Target, a recombinase family protein from Peribacillus (possibly a single domain of it): MLIKTVAIYNRISRDNNESEDVLLNHRTITKRLCESKSYKYKLYEEIESGGKFEERKVLLQLLKDIAQGLYDGLVVVELSRIARDNLYSQMIAKVLEENDVPIITPSRIFNLNDESDRFMFDVSLTFI

Starting minibinder: MKVYIYKTKDGYWVIYFKDKDGNEFIGAIPAELVKDVEHILDIARKVLIHLGYDLEEVEFIVNN

This is the structural model for those sequences.
Amino acid sequence: MLIKTVAIYNRISRDNNESEDVLLNHRTITKRLCESKSYKYKLYEEIESGGKFEERKVLLQLLKDIAQGLYDGLVVVELSRIARDNLYSQMIAKVLEENDVPIITPSRIFNLNDESDRFMFDVSLTFI
Amino acid sequence: MKVYIYKTKDGYWVIYFKDKDGNEFIGAIPAELVKDVEHILDIARKVLIHLGYDLEEVEFIVNN
């Protein structure tokens, strides 16, 4: 698969006492990854305050954009940033699978239509 | 480059821009974490500097 245009998703949560420094760090890592691969990107960032569904405005817009076919891949700093989201992780996985959009991390690319990669995503939900 | 800053009905400040190379940014911050317009402008400037943009080439468009 040729990957040219990606979405980057970075989030921090005030509930977890994550500072703005964490967001800056993740922004650097993901932008640098895209630059090294010559991906054109849209950077989606949000600060999460409560974990409620309506408080994920940027995530919901991202999922809508993915479903419209705008992206060849979704870049995150690590798989757990998507998989640890108990309320939204299965919704995210479903949208990615249905639209054939891989998850791209610094370490590797995960295709959720691959049984092994889907297992790794699901296991990440349980290893906290 | 135009950088859009606006407050949503559901209580977020949004920063949005697209550069000349076609790369885009969209970020949202709960309005309860932002004191005023000068504060969200400071946040936007820090984002732009961190991403490597020249502030002299930026025009802020603020709608609240």

All structures and binding effects described here are inferred by computation, not observed in experiments.

## Mutant 1

The substitution p.Glu32Leu changes a binder loop. The starting design has no reliable placement on the target, so Glu32 has no known partner. Log: p.Glu32Leu vs the starting design → predicted worse. The mutant is not reliably placed either, leaving no contacts to explain the decline. The starting design remains the reference, the best design so far.

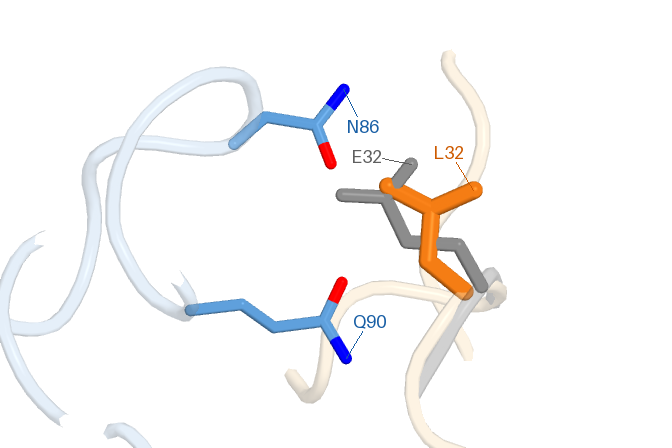
p.Glu32Leu near target Asn86 and Gln90, with the old binder overlaid on the new pose (old side chain gray, new orange, target residues blue). These views use one predicted model apiece and draw its polar contacts as dashes; the description keeps to bonds found in a majority of the models.

## Mutant 2

p.His50Asn falls in the binder's helix, where His50 likewise has no assignable contacts. In complex with the target, this variant is predicted to enhance affinity. A credible pose appears, with Asn50 resting against target Leu24 and hydrogen bonding to Arg27 and Thr28. The compact amide may fit this polar patch of target helix better than a ring does. This mutant becomes the reference.

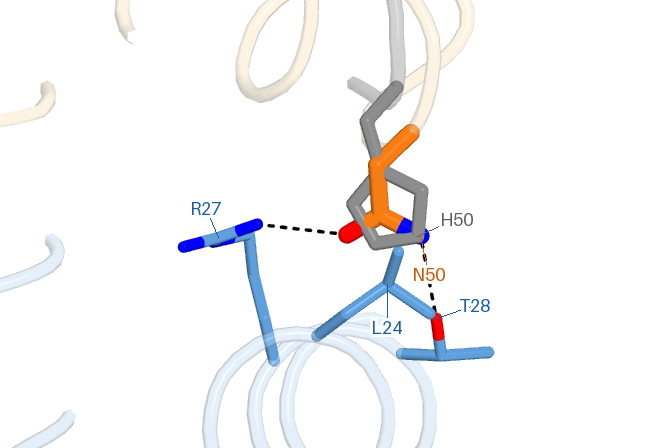
p.His50Asn with target Leu24, Arg27 and Thr28.

## Mutant 3

p.Glu24Arg/p.Ile26Val/p.Gly27Tyr alters the binder's third strand, which pairs with a target strand. Glu24 makes backbone hydrogen bonds to target Tyr41 and Leu43 and lies against Lys42. Ile26 continues the pairing with Leu43 and Glu45 and contacts Lys42 and Tyr44, while Gly27 grazes Glu45.

Modeling suggests that the set greatly loosens binding. The pose becomes uncertain. Arginine could repel target Lys42 and tyrosine could crowd the paired strands, but neither effect is isolated.

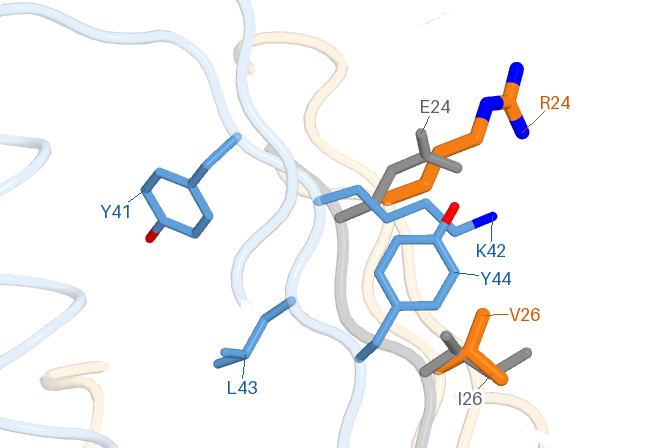
p.Glu24Arg/p.Ile26Val overlaid on the reference pose, with target Tyr41, Lys42, Leu43 and Tyr44.

## Mutant 4

Next is p.Asp10Asn/p.Glu24Leu/p.Phe25Tyr. Binder loop residue Asp10 forms a salt bridge with target Lys57, Glu24 sits by Lys42, and Phe25 leans on Leu43 and Glu45. When these substitutions enter the reference, predicted binding declines sharply. No dependable pose remains. Removing acids beside target lysines may contribute, as may the added hydroxyl.

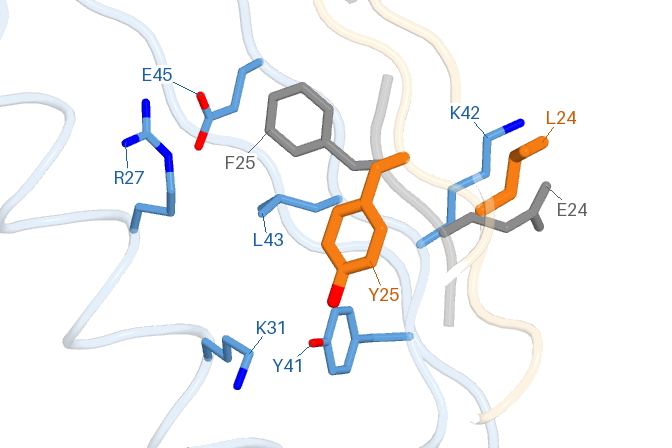
p.Glu24Leu/p.Phe25Tyr overlaid on the reference pose, with target Arg27, Lys31, Tyr41, Lys42, Leu43 and Glu45.

## Mutant 5

p.Tyr53Phe removes the hydroxyl from a binder loop residue that only brushes target Tyr41. Log: p.Tyr53Phe vs reference → predicted far worse. The model can no longer place the binder reliably, a result that so faint a contact does not explain.

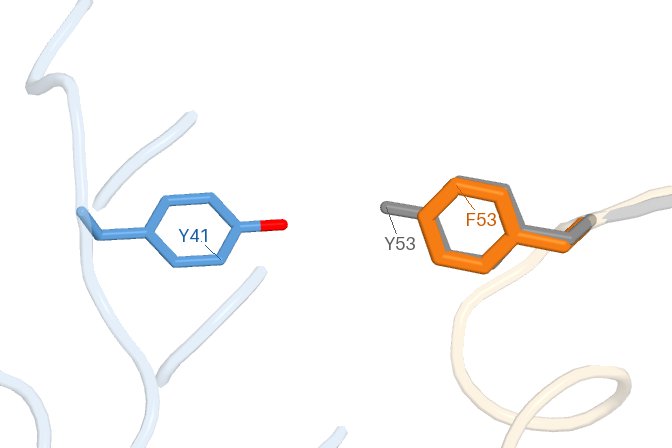
p.Tyr53Phe overlaid on the reference pose, with target Tyr41.

## Mutant 6

p.Asn23Tyr replaces a residue in the binder's third strand that touches target Tyr41 and hydrogen bonds to its backbone. The variant is computed to be strongly affinity-reducing. Its placement is unresolved. A bulky ring probably cannot reproduce the short amide's reach to the target backbone.

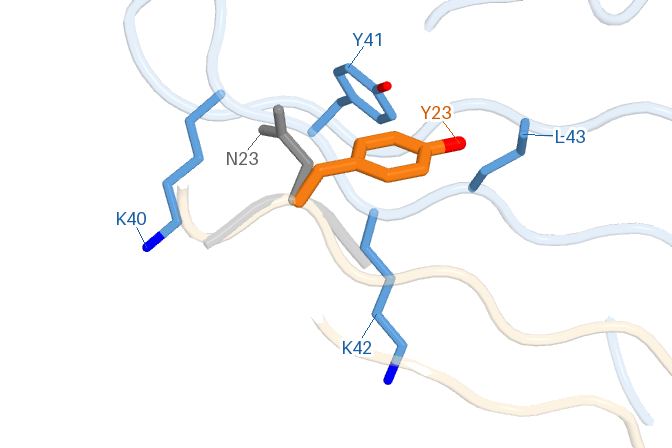
p.Asn23Tyr overlaid on the reference pose, with target Lys40, Tyr41, Lys42 and Leu43.

## Mutant 7

In p.Glu24Gln/p.Ile29Met/p.Val47Tyr, the binder's Glu24 neighbors target Lys42, Ile29 at the far end of that strand meets target Ile47, and helix residue Val47 contacts Arg27. The modeled complex suggests looser binding than the reference. The pose is no longer trustworthy. Lost charge, a more flexible side chain at 29 and extra bulk at 47 are all possible causes.

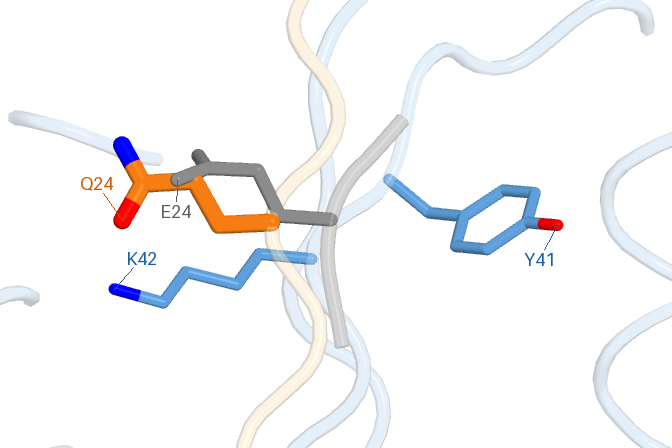
p.Glu24Gln overlaid on the reference pose, with target Tyr41 and Lys42.

## Mutant 8

p.Glu24Trp/p.Phe25Leu/p.Leu51Glu changes the binder's strand and helix together. Glu24 and Phe25 line target Tyr41 to Glu45, while Leu51 nestles among Arg27, Lys31 and Leu43, with a backbone hydrogen bond to Lys31. With these substitutions, predicted binding falls steeply. No clear pose survives. Despite the positive charges nearby, glutamate may be a poor replacement for leucine's nonpolar contact, though the strand changes could equally be responsible.

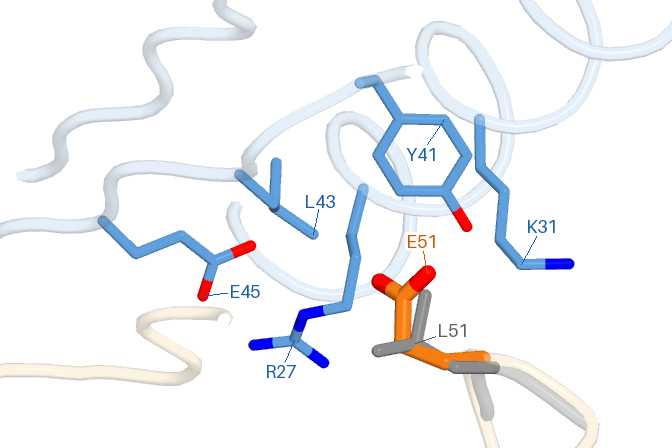
p.Leu51Glu overlaid on the reference pose, with target Arg27, Lys31, Tyr41, Leu43 and Glu45.

## Mutant 9

p.Glu24Gln/p.Leu33Gln/p.Tyr53Lys affects binder Glu24 beside target Lys42, loop residue Leu33 against Arg14 and Ser49, and Tyr53 at the fringe of Tyr41. Log: this triple mutant vs reference → predicted worse. The binding mode is uncertain. Losing the acid or making the loop contact polar could matter, but the effects cannot be separated.

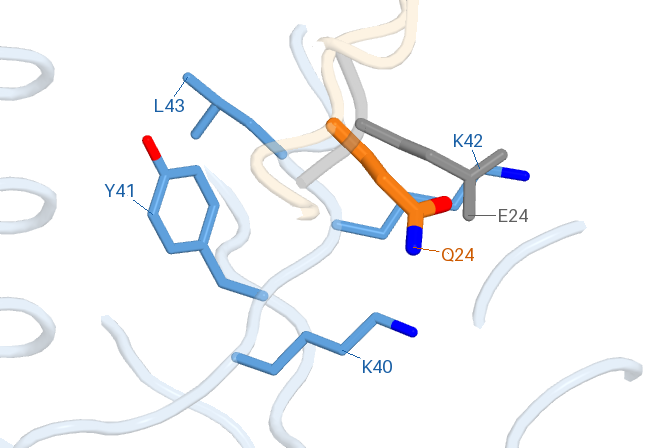
p.Glu24Gln overlaid on the reference pose, with target Lys40, Tyr41, Lys42 and Leu43.

## Mutant 10

p.Tyr53Trp enlarges the binder ring that skims target Tyr41. For the complex, this is predicted to be a large affinity-reducing change. The binder has no settled position. Since phenylalanine also fares badly, tyrosine may help shape the binder's own loop, but its target contact offers no explanation.

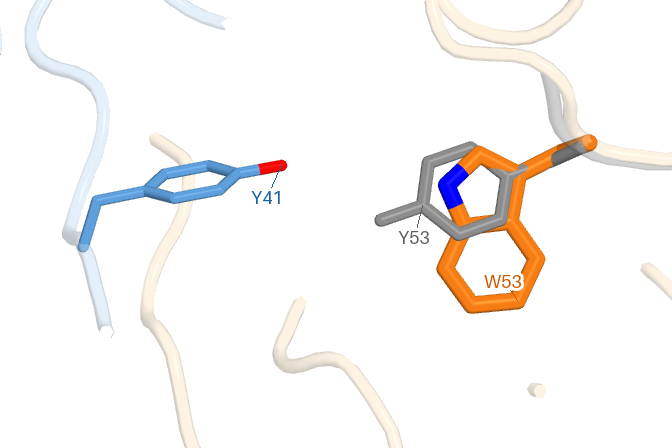
p.Tyr53Trp overlaid on the reference pose, with target Tyr41.

## Mutant 11

p.Glu24Pro changes only the binder residue whose backbone pairs with target Tyr41 and Leu43. Modeling indicates much looser binding than the reference. The pose cannot be trusted. Proline lacks a backbone NH and probably disrupts strand pairing. It also removes the acid beside target Lys42, as does every other replacement tried here.

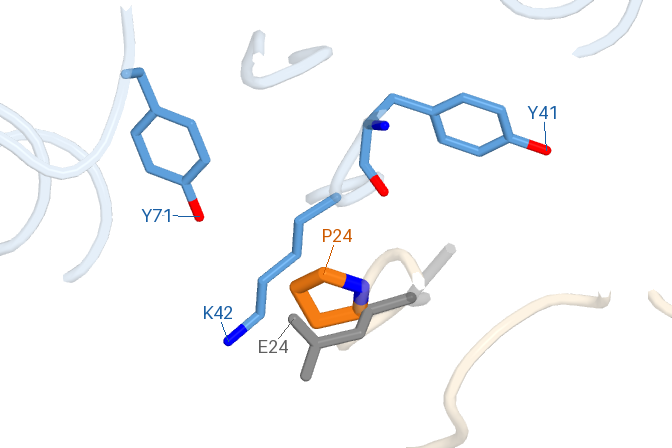
p.Glu24Pro overlaid on the reference pose, with target Tyr41, Lys42 and Tyr71.

## Mutant 12

p.Glu32Trp revisits the binder loop, where Glu32 now touches and hydrogen bonds to target Ser49. When it is introduced, computed binding drops heavily. No convincing pose is found. Together with the earlier leucine result, this suggests that the position prefers a polar side chain to a hydrophobic one.

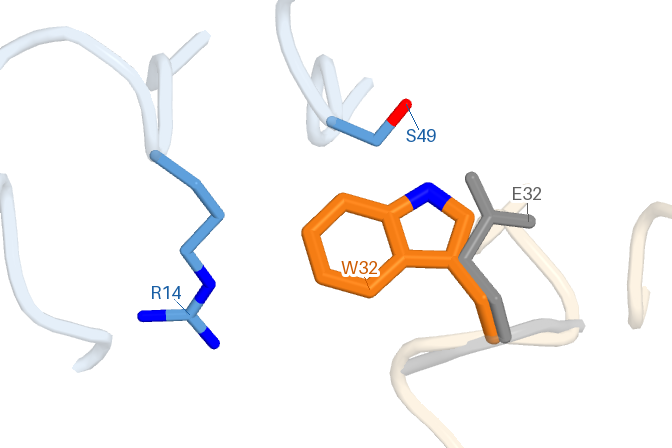
p.Glu32Trp overlaid on the reference pose, with target Arg14 and Ser49.

## Mutant 13

p.Ile26Leu/p.Glu32Lys/p.Asn50Ser spans the interface. Binder Ile26 lies over target Lys42 and Tyr44, Glu32 bonds to Ser49, and Asn50 bonds to Arg27 and Thr28. Log: this triple mutant vs reference → predicted far worse. Placement becomes unreliable. Serine may be too short to keep the helix hydrogen bonds, and lysine reverses the loop's charge at 32, but no single cause is established.

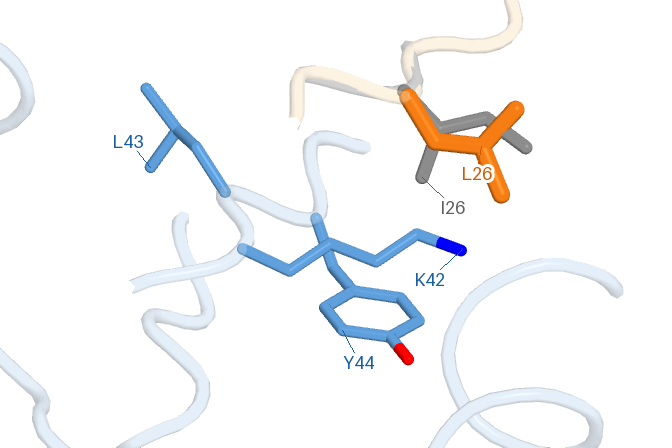
p.Ile26Leu overlaid on the reference pose, with target Lys42, Leu43 and Tyr44.

## Mutant 14

p.Asp10Glu/p.Asn23Asp/p.Leu51Met swaps in related side chains. Binder Asp10 pairs with target Lys57, Asn23 bonds to the Tyr41 backbone, and Leu51 contacts Arg27, Lys31 and Leu43. The variant is expected to reduce affinity greatly. Its pose is undetermined. Aspartate cannot donate a side-chain hydrogen bond as asparagine can, which is one possible cause alongside the altered shapes at 10 and 51.

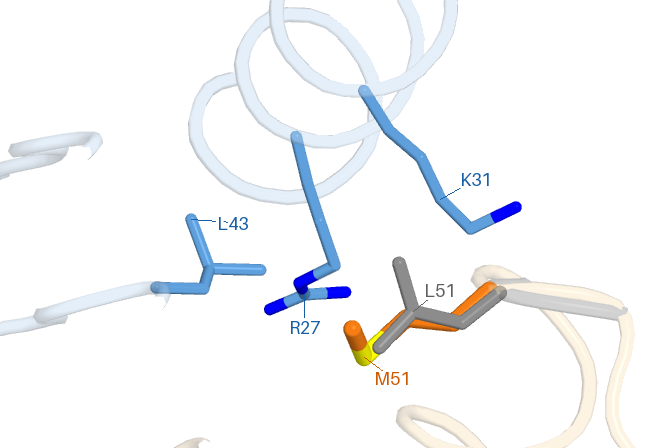
p.Leu51Met overlaid on the reference pose, with target Arg27, Lys31 and Leu43.

## Mutant 15

p.Glu24Val/p.Gly27Asn/p.Ile43Leu involves binder Glu24 beside target Lys42, Gly27 just reaching Glu45, and helix residue Ile43 in marginal contact with Glu20. The model suggests that binding loosens greatly. The binder is not placed with any certainty. The acid at 24 is again missing, although the other substitutions may share the blame.

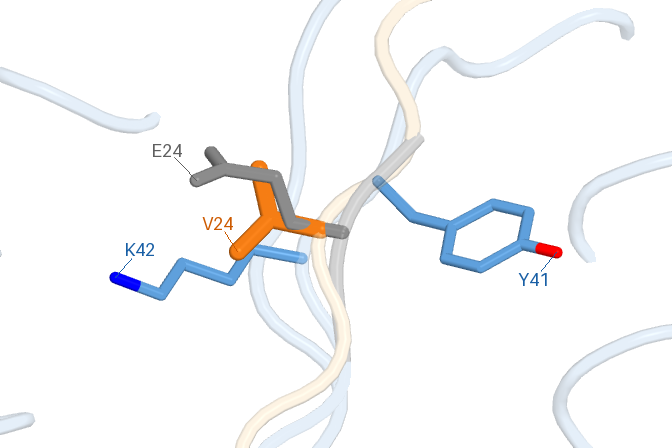
p.Glu24Val overlaid on the reference pose, with target Tyr41 and Lys42.

## Mutant 16

p.Ile43Arg alone replaces the binder helix residue that grazes target Glu20. When it enters the reference, predicted binding improves greatly.

Arg43 forms salt bridges with target Glu20 and Glu45 and rests against Ile47. Its long, positive side chain reaches acids that isoleucine cannot pair with, apparently outweighing the nearby like charges of target Arg14 and Arg27. Binder Asn50 also gains packing against Arg27. Meanwhile, binder Tyr12 loses a hydrogen bond to target Glu54, Pro30 leaves target Ile47, and Leu33 leaves Arg14. This mutant becomes the reference.

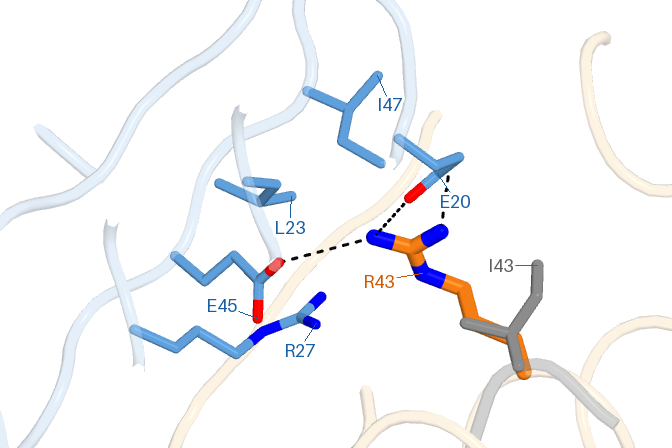
p.Ile43Arg with target Glu20, Leu23, Arg27, Glu45 and Ile47.

## Mutant 17

p.Phe25Tyr adds a hydroxyl to the binder ring lying on target Leu43 and Glu45. Log: p.Phe25Tyr vs reference → predicted far worse. Confidence in the pose is lost. The hydroxyl may be hard to accommodate among these particular neighbors, but the contacts do not show why.

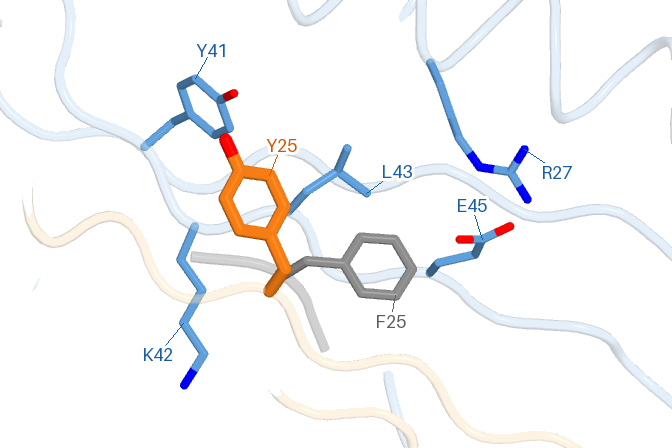
p.Phe25Tyr overlaid on the reference pose, with target Arg27, Tyr41, Lys42, Leu43 and Glu45.

## Mutant 18

p.Phe25Tyr/p.Ile26Leu/p.Val47Ile combines that substitution with two others. Binder Phe25 covers target Leu43 and Glu45, Ile26 contacts Lys42 and Tyr44, and Val47 now only skims Arg27 and Glu45. In the complex, the combination is predicted to enhance affinity.

Tyr25 keeps the ring's contacts and adds a hydrogen bond to target Glu45. Leu26 preserves the packing and backbone pairing, and binder Ile47 settles against Arg27. Binder Leu51 gains contact with Lys31 and Leu43, while Arg43 gives up its Glu45 salt bridge and Asn50 its packing on Arg27. Since Tyr25 alone fares badly, one or both companion substitutions probably adjust the fit to accommodate it. All three are carried into the new reference.

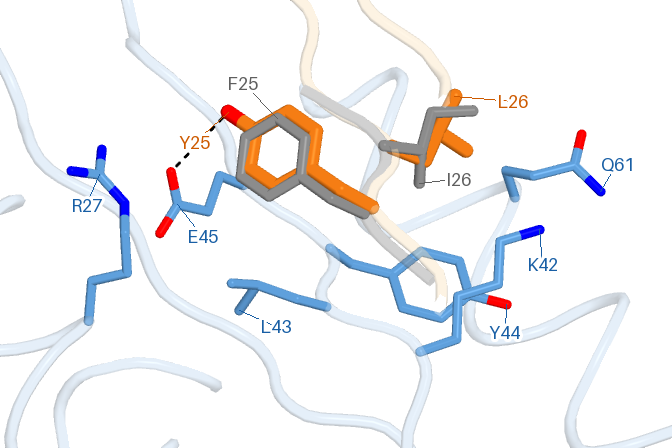
p.Ile26Leu/p.Phe25Tyr with target Arg27, Lys42, Leu43, Tyr44, Glu45 and Gln61.

## Mutant 19

p.Leu33Ala shortens the binder loop residue resting on target Ser49. The modeled complex suggests looser binding than the reference. Ala33 makes no consistent target contact, and binder Pro30 and Glu32 also lose their hold on Ser49. Leucine's bulk probably keeps this whole loop seated, and the reference retains it.

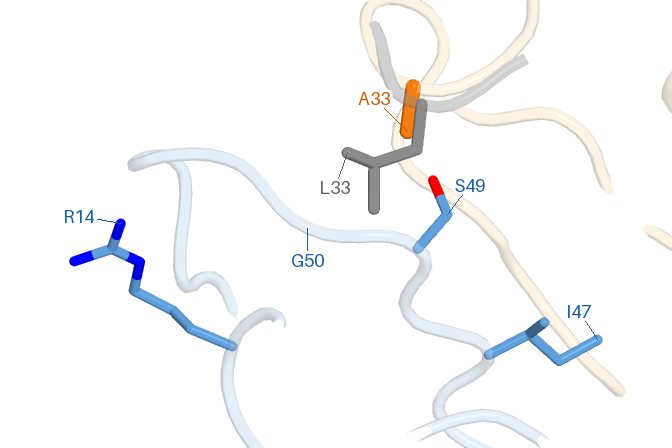
p.Leu33Ala with target Arg14, Ile47, Ser49 and Gly50.

## Overall best design

Mutant 18, carrying p.Phe25Tyr/p.Ile26Leu/p.Ile43Arg/p.Val47Ile/p.His50Asn, has a confidently modeled interface and is predicted to bind far better than the start.

Final sequence: MKVYIYKTKDGYWVIYFKDKDGNEYLGAIPAELVKDVEHILDRARKILINLGYDLEEVEFIVNN

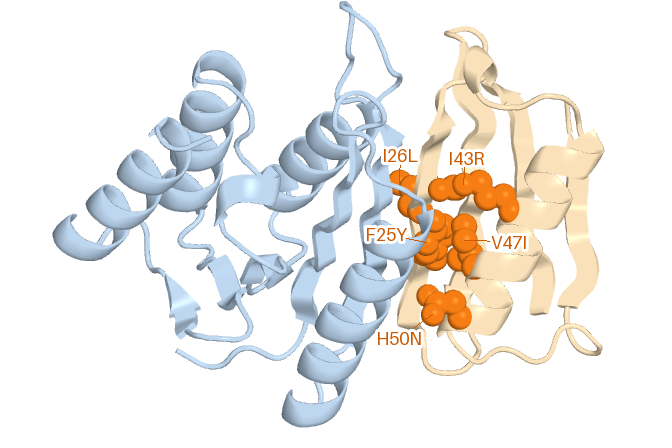
The final complex, with the target pale blue, the binder pale orange and side chains that differ from the start as orange spheres.

## What the predictions favor

The predictions favor a binder strand paired with target Tyr41 to Ile47 through the backbones of binder residues 24, 26 and 28. Along it, they favor a small amide at 23 for the Tyr41 backbone, glutamate at 24 for a salt bridge with Lys42, and aliphatic side chains at 26 and 29. Tyr25 can bond to target Glu45, but is favored only together with Leu26 and Ile47 in the binder.

On the binder helix, the clearest single gains come from Arg43, which pairs with target Glu20, and Asn50, which contacts Leu24 and bonds to Arg27. Nonpolar Ile47 and Leu51 lie against target Arg27, with Leu51 also reaching Lys31 and Leu43. At the edges, binder Glu32 and Leu33 hold target Ser49, while Asp10 and Tyr12 meet Lys57.

The predictions argue against proline at 24, tyrosine at 23, hydrophobic residues at 32, trimming Leu33 and replacing Tyr53. Every mutant lacking Glu24 also fares worse, though most carry other substitutions as well.